Antibody Fv variants against an Agaricomycetes ferroxidase

An arginine in a surface loop was the most distinctive residue of this site on a ferroxidase from Agaricomycetes. The starting binder, an antibody Fv, met its charge with the heavy chain (HC) and its backbone with the light chain (LC). All structures and outcomes here were computed rather than measured, so every statement about binding is a prediction.

Target sequence: MSKYHDLADESMDRLLESLEEIVENAEGAEDWEVDYSSGVLTLKVGEHGTYVINKQPPNMQIWLSSPTSGPKRYDYSNDNGGVWFYARDNKSLKNLLEEELKVILGNPVDVQA

Starting design: VH: EVQLVQSGAEVKKPGSSVKVSCKASGYTFTSFYIHWVRQAPGQGLEWIGEIWVLGESAKYNQKFKDRATLTVDKSTSTAYMELSSLRSEDTAVYYCAREDAWHDVDGFDVWGQGTLVTVSS VL: DIQMTQSPSSVSASVGDRVTITCKASQSIRIDLAWYQQKPGKSPKLLIYKVGNLYSGVPSRFSDSGSGTDFTLTISSLQPEDFATYFCQQSYRLPLTFGGGTKVEIK

Computed backbone of the complex, before any changes:
């Protein structure tokens, strides 16, 4: 359990920092907001809706609610290079966000988790 | 009462298309996935694809990706599956089914009654 | 794709018998498995999801077990209404896939 919290907290911090960079600097993100409090990160993407990303300690997971593609449940996977991975979609949290935000913004972004 | 009610049986010629409807009632349509599954006569079940209703985001079995289209009409709480370039092996009963992803229930708890599509010359 | 292999393809049994159906995945699906019952001319009905979670209204004589690749469905005392075909389905990875089915017939 404490190893989960160490990994998840580090990932949520990296995610927050990279999303803050996007919100401040990316073309088309002028009305976006990101906030992180009590293990819950929200990213408001204007009229496209709100991403909610939260720690889920009972399952040792990170959960994502995407306004575009629905709920995702990520496991930490060393086998996939030390990433939060959702086997159902065969995608990491990082890749999912980069793909969806690229479509919204029209340009690639770098998301760290 | 939670229900998925599908459109009636269809007879189609090879090369044509079919569009099957699935009307949902008794629950919040936008809070669920809708899946499409088919069953050829005397055969097992084959997953065609899913659509996240709120976001209208579909994913497909690669076998059907070039021929199947999943859509929804939120205003009528109706899901649609269109299959093009029909062949005789597409003869099957086509089901819609819902999945609740919010409570970690990875099962199809409500199914439509099925729609028989017969493809013959 | 993850292949789901059911056995036996059919079983003949009498009311009151204990019936066991197996389902094997070609790779680990952890516990992301559902079981369905289907009667002739009817749509499937969900019995159990995520190993051990009995769906609402399903009788307690139905149970399952397993994790990883090997799973079983057990009917502890077969009733007349249990003669049907049973399918497993993995929900771990897209595309979602079903076992080939096991028909439970009256002896």
């Amino acid at each position: 359990m404490s190893k989960y919290h160490d990994l998840a907290d580090e990932s949520m911090d990296r995610l927050l920092e990279s999303l803050e960079e996007i919100v401040e600097n990316a073309e088309g993100a002028e009305d976006w907001e990101v906030d992180y409090s009590s293990g819950v990160l929200t990213l408001k993407v204007g009229e496209h809706g709100t991403y909610v990303i939260n720690k889920q300690p009972p399952n040792m997971q990170i959960w994502l609610s995407s306004p575009t593609s629905g709920p995702k449940r990520y496991d930490y996977s060393n086998d996939n290079g030390g990433v939060w991975f959702y086997a159902r979609d065969n995608k990491s949290l990082k890749n999912l966000l980069e793909e969806e935000l690229k479509v919204i913004l029209g340009n690639p972004v770098d998301v760290q988790a | 009462e939670v229900q998925l009610v599908q459109s009636g049986a269809e007879v189609k010629k090879p090369g044509s298309s079919v569009k099957v409807s699935c009307k949902a009632s008794g629950y919040t349509f936008t809070s669920f996935y809708i899946h499409w599954v088919r069953q050829a006569p005397g055969q097992g079940l084959e997953w065609i694809g899913e659509i996240w209703v709120l976001g209208e985001s579909a994913k497909y079995n690669q076998k059907f990706k070039d021929r199947a289209t999943l859509t929804v009409d939120k205003s009528t709480s109706t899901a649609y599956m269109e299959l093009s370039s029909l062949r005789s092996e597409d003869t099957a009963v086509y089901y819609c089914a819902r999945e609740d992803a919010w409570h970690d229930v990875d099962g199809f708890d409500v199914w439509g009654q099925g729609t028989l599509v017969t493809v013959s010359s | 794709d993850i292949q789901m292999t059911q056995s036996p393809s059919s079983v003949s049994a009498s009311v009151g018998d204990r019936v066991t159906i197996t389902c094997k995945a070609s790779q680990s699906i952890r516990i992301d498995l559902a079981w369905y019952q289907q009667k002739p001319g009817k749509s499937p009905k969900l019995l159990i999801y995520k190993v051990g979670n009995l769906y609402s209204g399903v009788p307690s004589r139905f149970s399952d077990s397993g994790s990883g690749t090997d799973f079983t469905l057990t009917i502890s005392s077969l009733q007349p209404e249990d003669f049907a075909t049973y399918f497993c389905q993995q929900s771990y990875r897209l595309p979602l896939t079903f076992g080939g089915g096991t028909k439970v017939e009256i002896k």

Numbering runs sequentially along each chain, not by an antibody scheme, and residues without an HC or LC label belong to the target. The arginine, R88, formed salt bridges with HC E50 and HC E99 and backbone hydrogen bonds with LC Y92 and LC L94. HC W52 lay across S69, G70 and P71, where a target loop runs into a strand. Aspartates in CDR-H3 paired with R73, and LC R30 paired with D75. Each round mutated the running best, beginning with this design.

Round 1 made HC W102Q in CDR-H3, and against the target this variant was predicted to perform far better than the start. The tryptophan had rested against S65 and P71. The glutamine held no steady contact in this model, but HC Y33 gained a hydrogen bond to the S69 backbone. The bulky indole may have kept neighbouring residues from settling onto the target, costing more than its own contacts supplied. The mutation was carried forward.

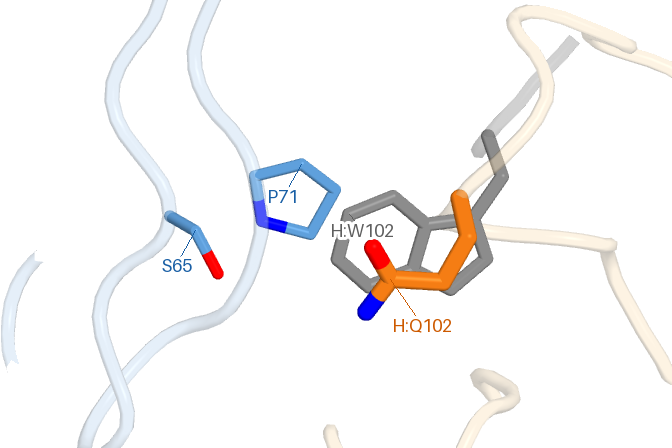
HC W102Q, with the old side chain in gray, the new one in orange and target residues S65 and P71 in blue. Each close-up shows one of several predicted models, with close polar atoms joined by dashes; the description keeps to bonds found in a majority of the models.

Round 2 assessed HC W52Q in CDR-H2, and its predicted binding was far weaker than that of the running best. The tryptophan had covered S69, G70 and P71 and hydrogen-bonded to the P67 backbone, whereas the variant could not be placed reliably on the target. Glycine leaves the backbone exposed and proline offers a nonpolar ring, so this stretch probably suits a flat aromatic face better than a flexible amide. The tryptophan stayed.

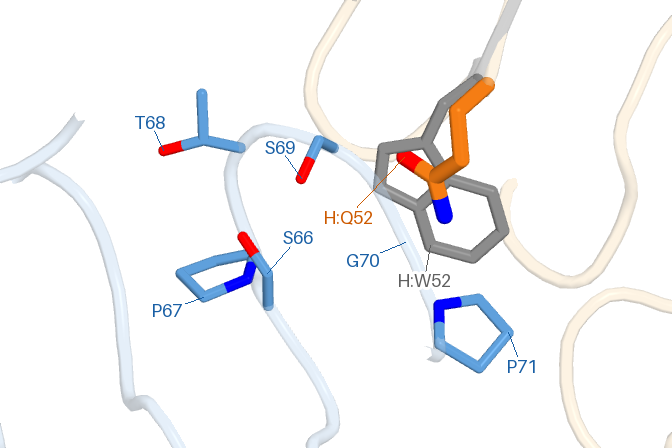
HC W52Q, laid onto the earlier design's pose, beside target residues S66 to P71.

Round 3 combined HC W52N/LC L94W, which appeared to impair modelled binding severely. Previously, HC W52 had spanned the loop leading to P71, while LC L94 in CDR-L3 had leaned on R88 and bonded to its backbone. No dependable arrangement of the complex emerged, so there were no new contacts to interpret. With both parts of the site altered together, the loss could not be divided between the mutations, and neither was kept.

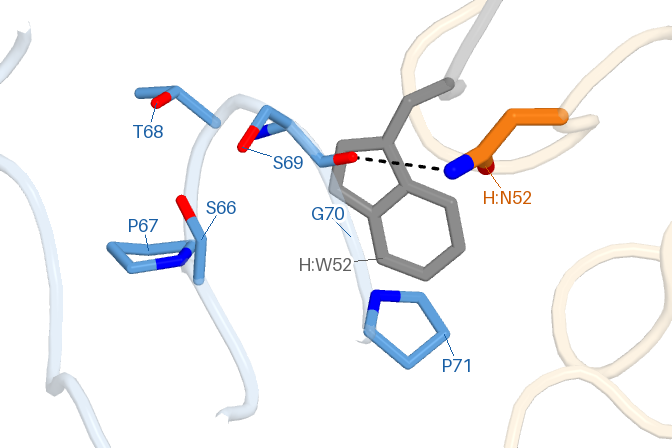
HC W52N beside target residues S66 to P71.

In round 4, the LC Y92I variant, changed in CDR-L3, was predicted to perform far worse than the running best. Isoleucine preserved the backbone hydrogen bond with R88 but lost the tyrosine's contact with A87. Farther off, HC Y33 lost its bond to S69, and HC D104 stopped lying against R73 and gained a hydrogen bond to N59. A short, branched side chain may be a poor substitute for a ring over A87, with effects that reach the other chain. The variant was dropped.

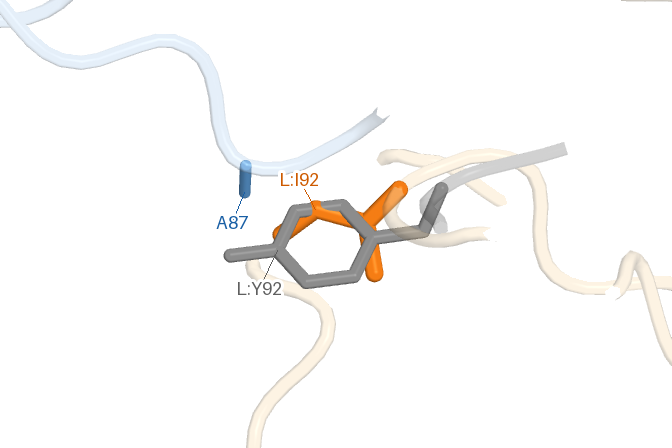
LC Y92I beside target residue A87.

Round 5 examined HC K59Q in CDR-H2, whose computed binding was stronger than that of the running best. The lysine had sat close to the target's K91, positive charge against positive charge. The neutral glutamine made no lasting contact, so the gain most likely came from relieving that repulsion. Although HC D104 lost its close fit against R73, the variant became the running best.

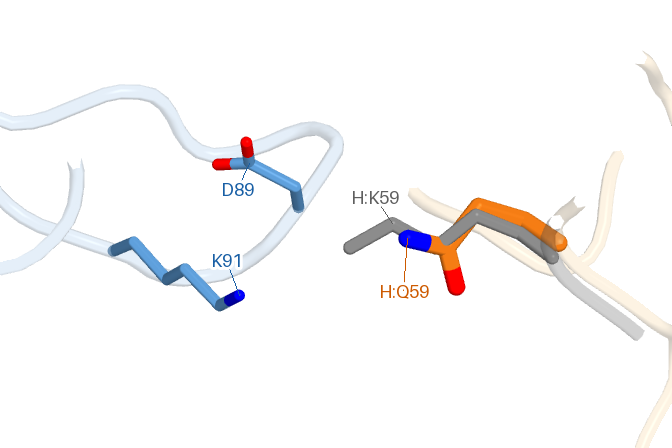
HC K59Q with target residues D89 and K91.

Round 6 introduced LC Y92L, which appeared to weaken predicted binding greatly. Like tyrosine, leucine touched A87 and kept the backbone bond with R88, and the only contact lost was the bond from HC Y33 to S69. The local contacts did not explain so large a drop. Taken with the isoleucine result, it suggested that the shape of an aromatic ring mattered here beyond simple hydrophobicity. The tyrosine was retained.

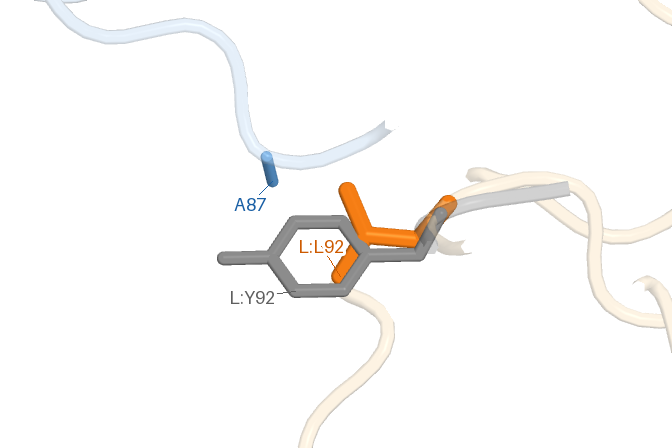
LC Y92L beside target residue A87.

Round 7 made HC W52N alone, and its modelled performance against the target was far worse than that of the running best. Where tryptophan had lain over S69, G70 and P71, the asparagine variant had no trustworthy placement. This mutation was therefore damaging even without LC L94W, presumably because a small polar group cannot cover the same surface. It was not kept.

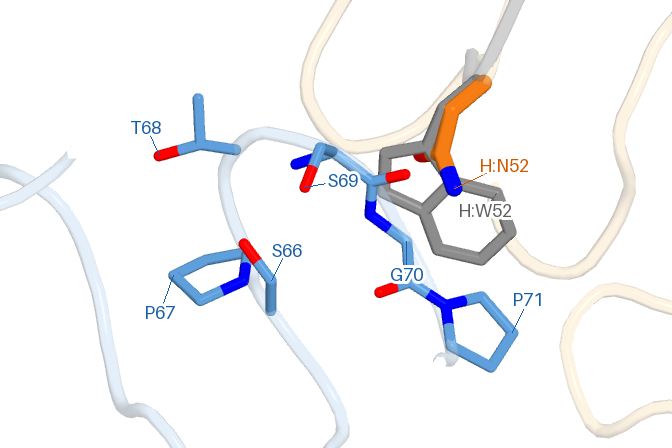
HC W52N, superimposed on the earlier design's pose, with target residues S66 to P71.

Round 8 assessed HC E99R/D104F, both in CDR-H3, and binding was predicted to be far weaker than for the running best. HC R99 replaced a salt bridge to R88 with a positive charge next to it. HC F104 lay against W63, P71 and R73 but gave up the aspartate's salt bridge to R73, and the backbone bond from HC A101 to R73 also disappeared. The wider nonpolar contact apparently could not offset the lost charge pairing, though neither mutation was tested alone. Both were discarded.

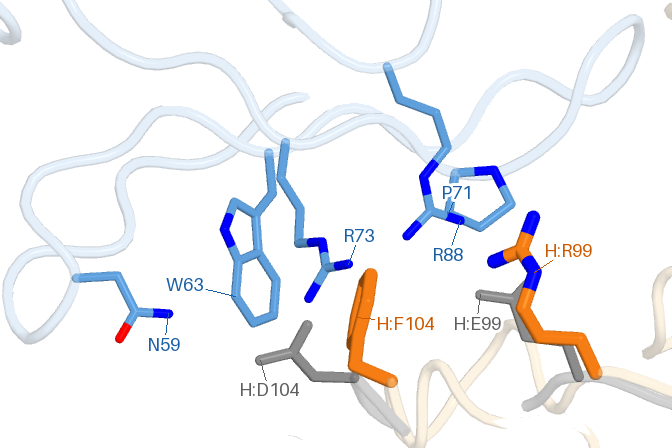
HC E99R/D104F with target residues N59, W63, P71, R73 and R88.

In round 9, HC Y33I in CDR-H1 appeared to impair computed binding by a wide margin. The tyrosine had pressed against P71 while hydrogen-bonding to the S69 backbone. Isoleucine, shorter and without a hydroxyl, only grazed P71. New contacts from HC D104 to N59 and from LC L96 to R88 did not compensate, suggesting that the position benefited from tyrosine's reach and polar tip. The running best was unchanged.

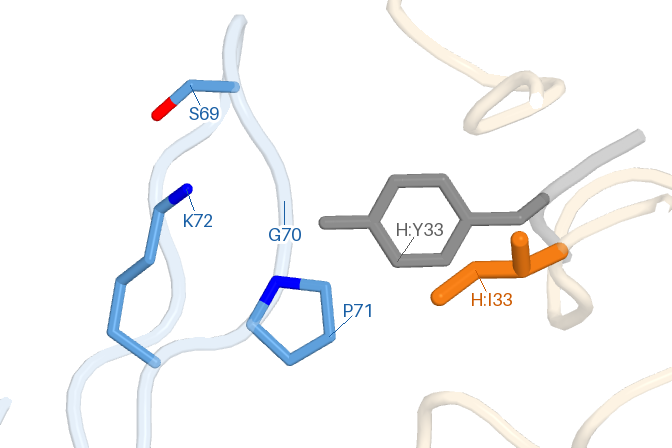
HC Y33I with target residues S69, G70, P71 and K72.

Round 10 paired HC A58T/A101I, and the variant was predicted to perform better against the target than the running best. HC position 58, in CDR-H2, had no steady target contact before or after. In CDR-H3, HC I101 kept the alanine's contact with P71 and its backbone bond to R73, and also reached R88, while HC D104 lost contact with W63. Filling space between P71 and R88 is a plausible reason for the gain, but a contribution from the threonine could not be excluded. Both mutations were carried forward.

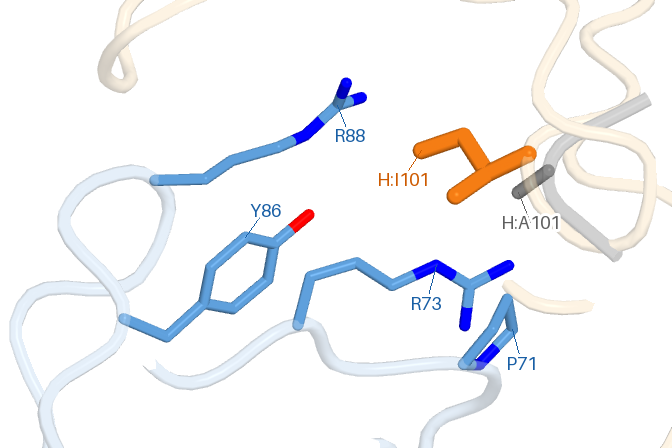
HC A101I with target residues P71, R73, Y86 and R88.

Round 11 examined LC R30K in CDR-L1, whose expected binding was on par with that of the running best. Lysine formed a salt bridge with D75 just as arginine had. The positive charge seemed to matter more than the shape of the group carrying it. With no clear gain, the arginine stayed.

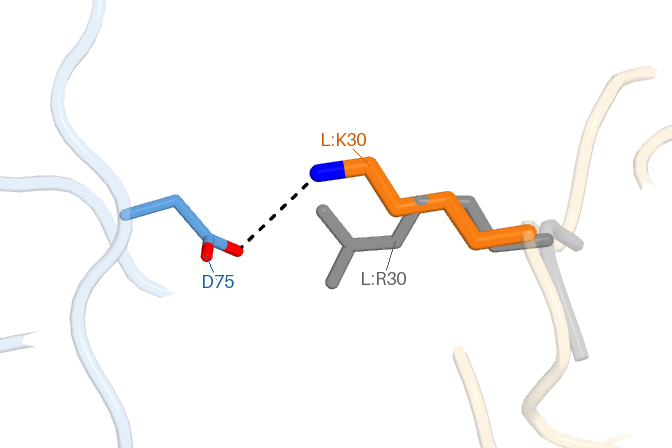
LC R30K beside target residue D75.

Round 12 applied HC W52N to the updated running best, where it appeared to impair predicted binding heavily. This time the variant could be placed, and the asparagine touched only S69. Contact with G70 and P71 was gone, as were the hydrogen bonds that HC W52 and the HC G55 backbone had made to the P67 backbone. The large ring may thus also help hold the rest of CDR-H2 against the target loop. The mutation was again set aside.

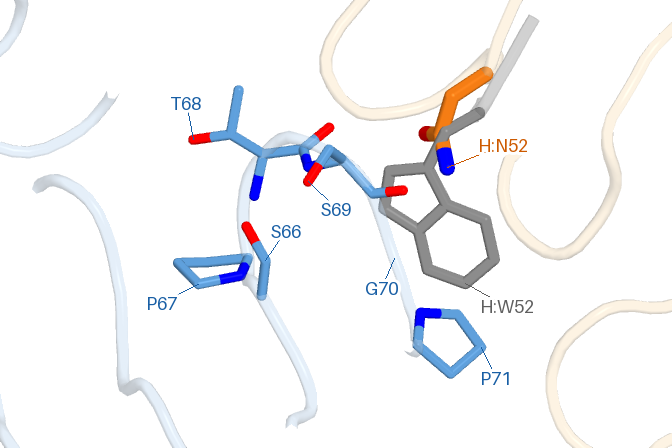
HC W52N with target residues S66 to P71.

In round 13, the HC W52F/G55I variant was computed to perform far worse than the running best. Phenylalanine still covered G70 and P71 but lost S69 and the hydrogen bond to P67. HC I55 spread along P67 to G70, yet lacked the glycine's backbone bond with P67, and HC Y33 lost its bond to S69. CDR-H3 gained contacts with R73 and N59 without rescuing the design. A branched side chain in place of glycine may have pushed the loops out of register, although the smaller ring could also have been responsible. Neither mutation was kept.

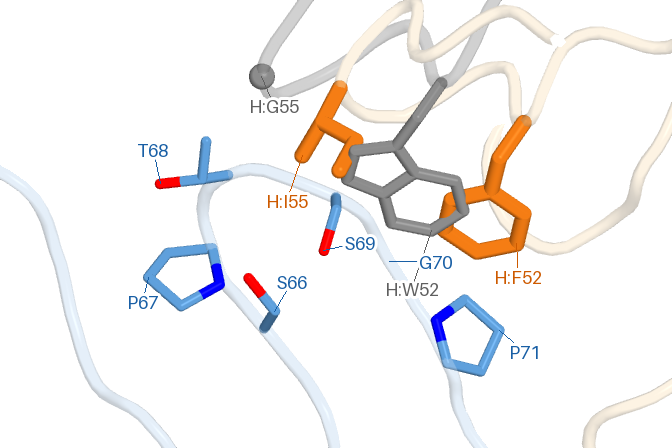
HC W52F/G55I with target residues S66 to P71.

Round 14 assessed HC S57N/I101Y, and its modelled binding was far weaker than that of the running best. In CDR-H2, HC N57 touched S69 as the serine had. HC Y101 kept the isoleucine's contacts, lay against R73 and added a hydrogen bond to Y86. Elsewhere, R73 gained a salt bridge with HC D106 but also came near the like-charged LC K50. These contacts did not readily explain the loss. Crowding or repulsion was possible, and either mutation might have contributed. The pair was dropped.

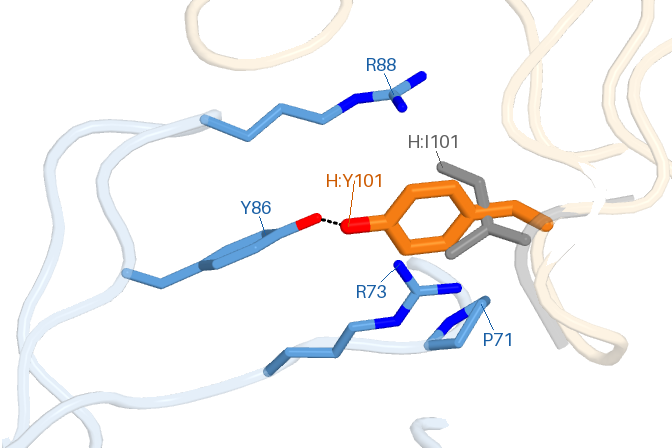
HC I101Y with target residues P71, R73, Y86 and R88.

Round 15 introduced LC Y92W, which appeared to have little effect on predicted binding. Tryptophan rested on A87 and kept the backbone bond with R88, as tyrosine did. Set beside the isoleucine and leucine results, this supported a preference for an aromatic ring and suggested that the tyrosine hydroxyl was dispensable. The running best kept its tyrosine.

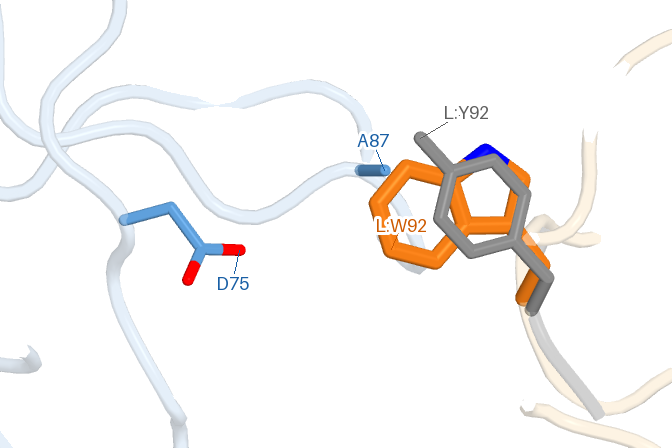
LC Y92W with target residues D75 and A87.

Round 16 made HC W52Y, and against the target the variant was predicted to perform on par with the running best. Tyrosine covered S69, G70 and P71 without the tryptophan's hydrogen bond to P67, and HC S57 picked up a contact with T68. Broad aromatic coverage of the loop therefore seemed more important than that particular bond. The mutation was not carried forward.

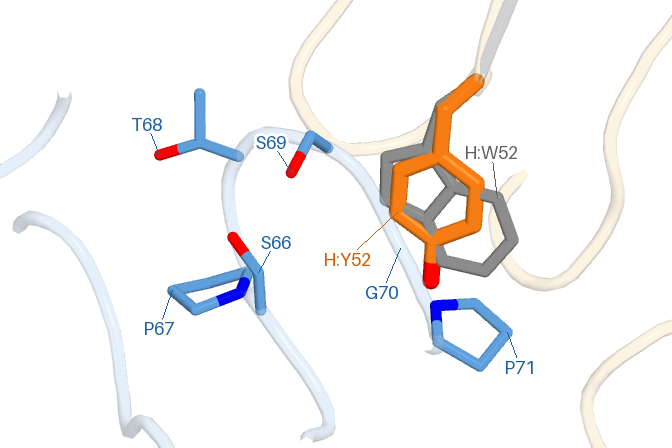
HC W52Y with target residues S66 to P71.

The best design overall was the one from round 10, carrying HC A58T/K59Q/A101I/W102Q with an unchanged LC. It was predicted to bind far better than the start, and its interface was modelled with confidence.

Final design: VH: EVQLVQSGAEVKKPGSSVKVSCKASGYTFTSFYIHWVRQAPGQGLEWIGEIWVLGESTQYNQKFKDRATLTVDKSTSTAYMELSSLRSEDTAVYYCAREDIQHDVDGFDVWGQGTLVTVSS VL: DIQMTQSPSSVSASVGDRVTITCKASQSIRIDLAWYQQKPGKSPKLLIYKVGNLYSGVPSRFSDSGSGTDFTLTISSLQPEDFATYFCQQSYRLPLTFGGGTKVEIK

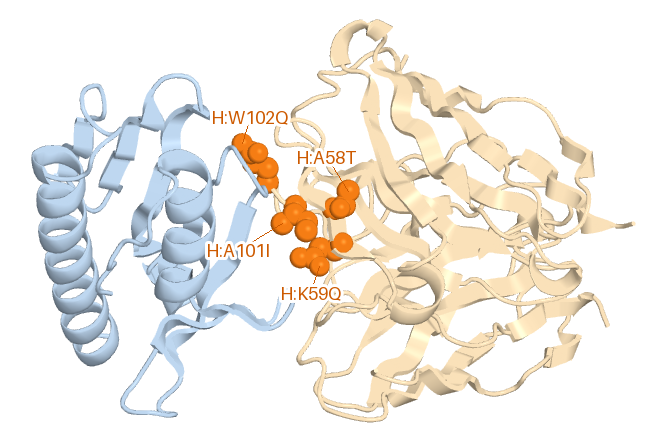
The whole final complex, with the target in pale blue, the binder in pale orange and the side chains that differ from the start as orange spheres.

Taken together, the predictions favored a binder that met the target's P67 to P71 stretch with aromatic rings: tryptophan or tyrosine at HC 52, and tyrosine at HC 33, with glycine at HC 55 bonding backbone to backbone with P67. They also favored complementary charges, with HC E50 and HC E99 at R88, HC D104 at R73, and arginine or lysine at LC 30 facing D75. Around A87 and R88, the preferred designs had tyrosine or tryptophan at LC 92 and retained leucines at LC 94 and LC 96. Isoleucine at HC 101, introduced alongside threonine at HC 58, bridged P71 and R88, while glutamine suited HC 102, whose backbone bonded to R73 in the final model.

The predictions disfavored amide side chains at HC 52, isoleucine at HC 33, aliphatic residues at LC 92, tryptophan at HC 102 and a positive charge at HC 59 near K91. On the less direct evidence of paired mutations, they also argued against replacing the acids at HC 99 and HC 104, adding bulk at HC 55, or enlarging HC 101 to tyrosine, even when the change brought new contacts.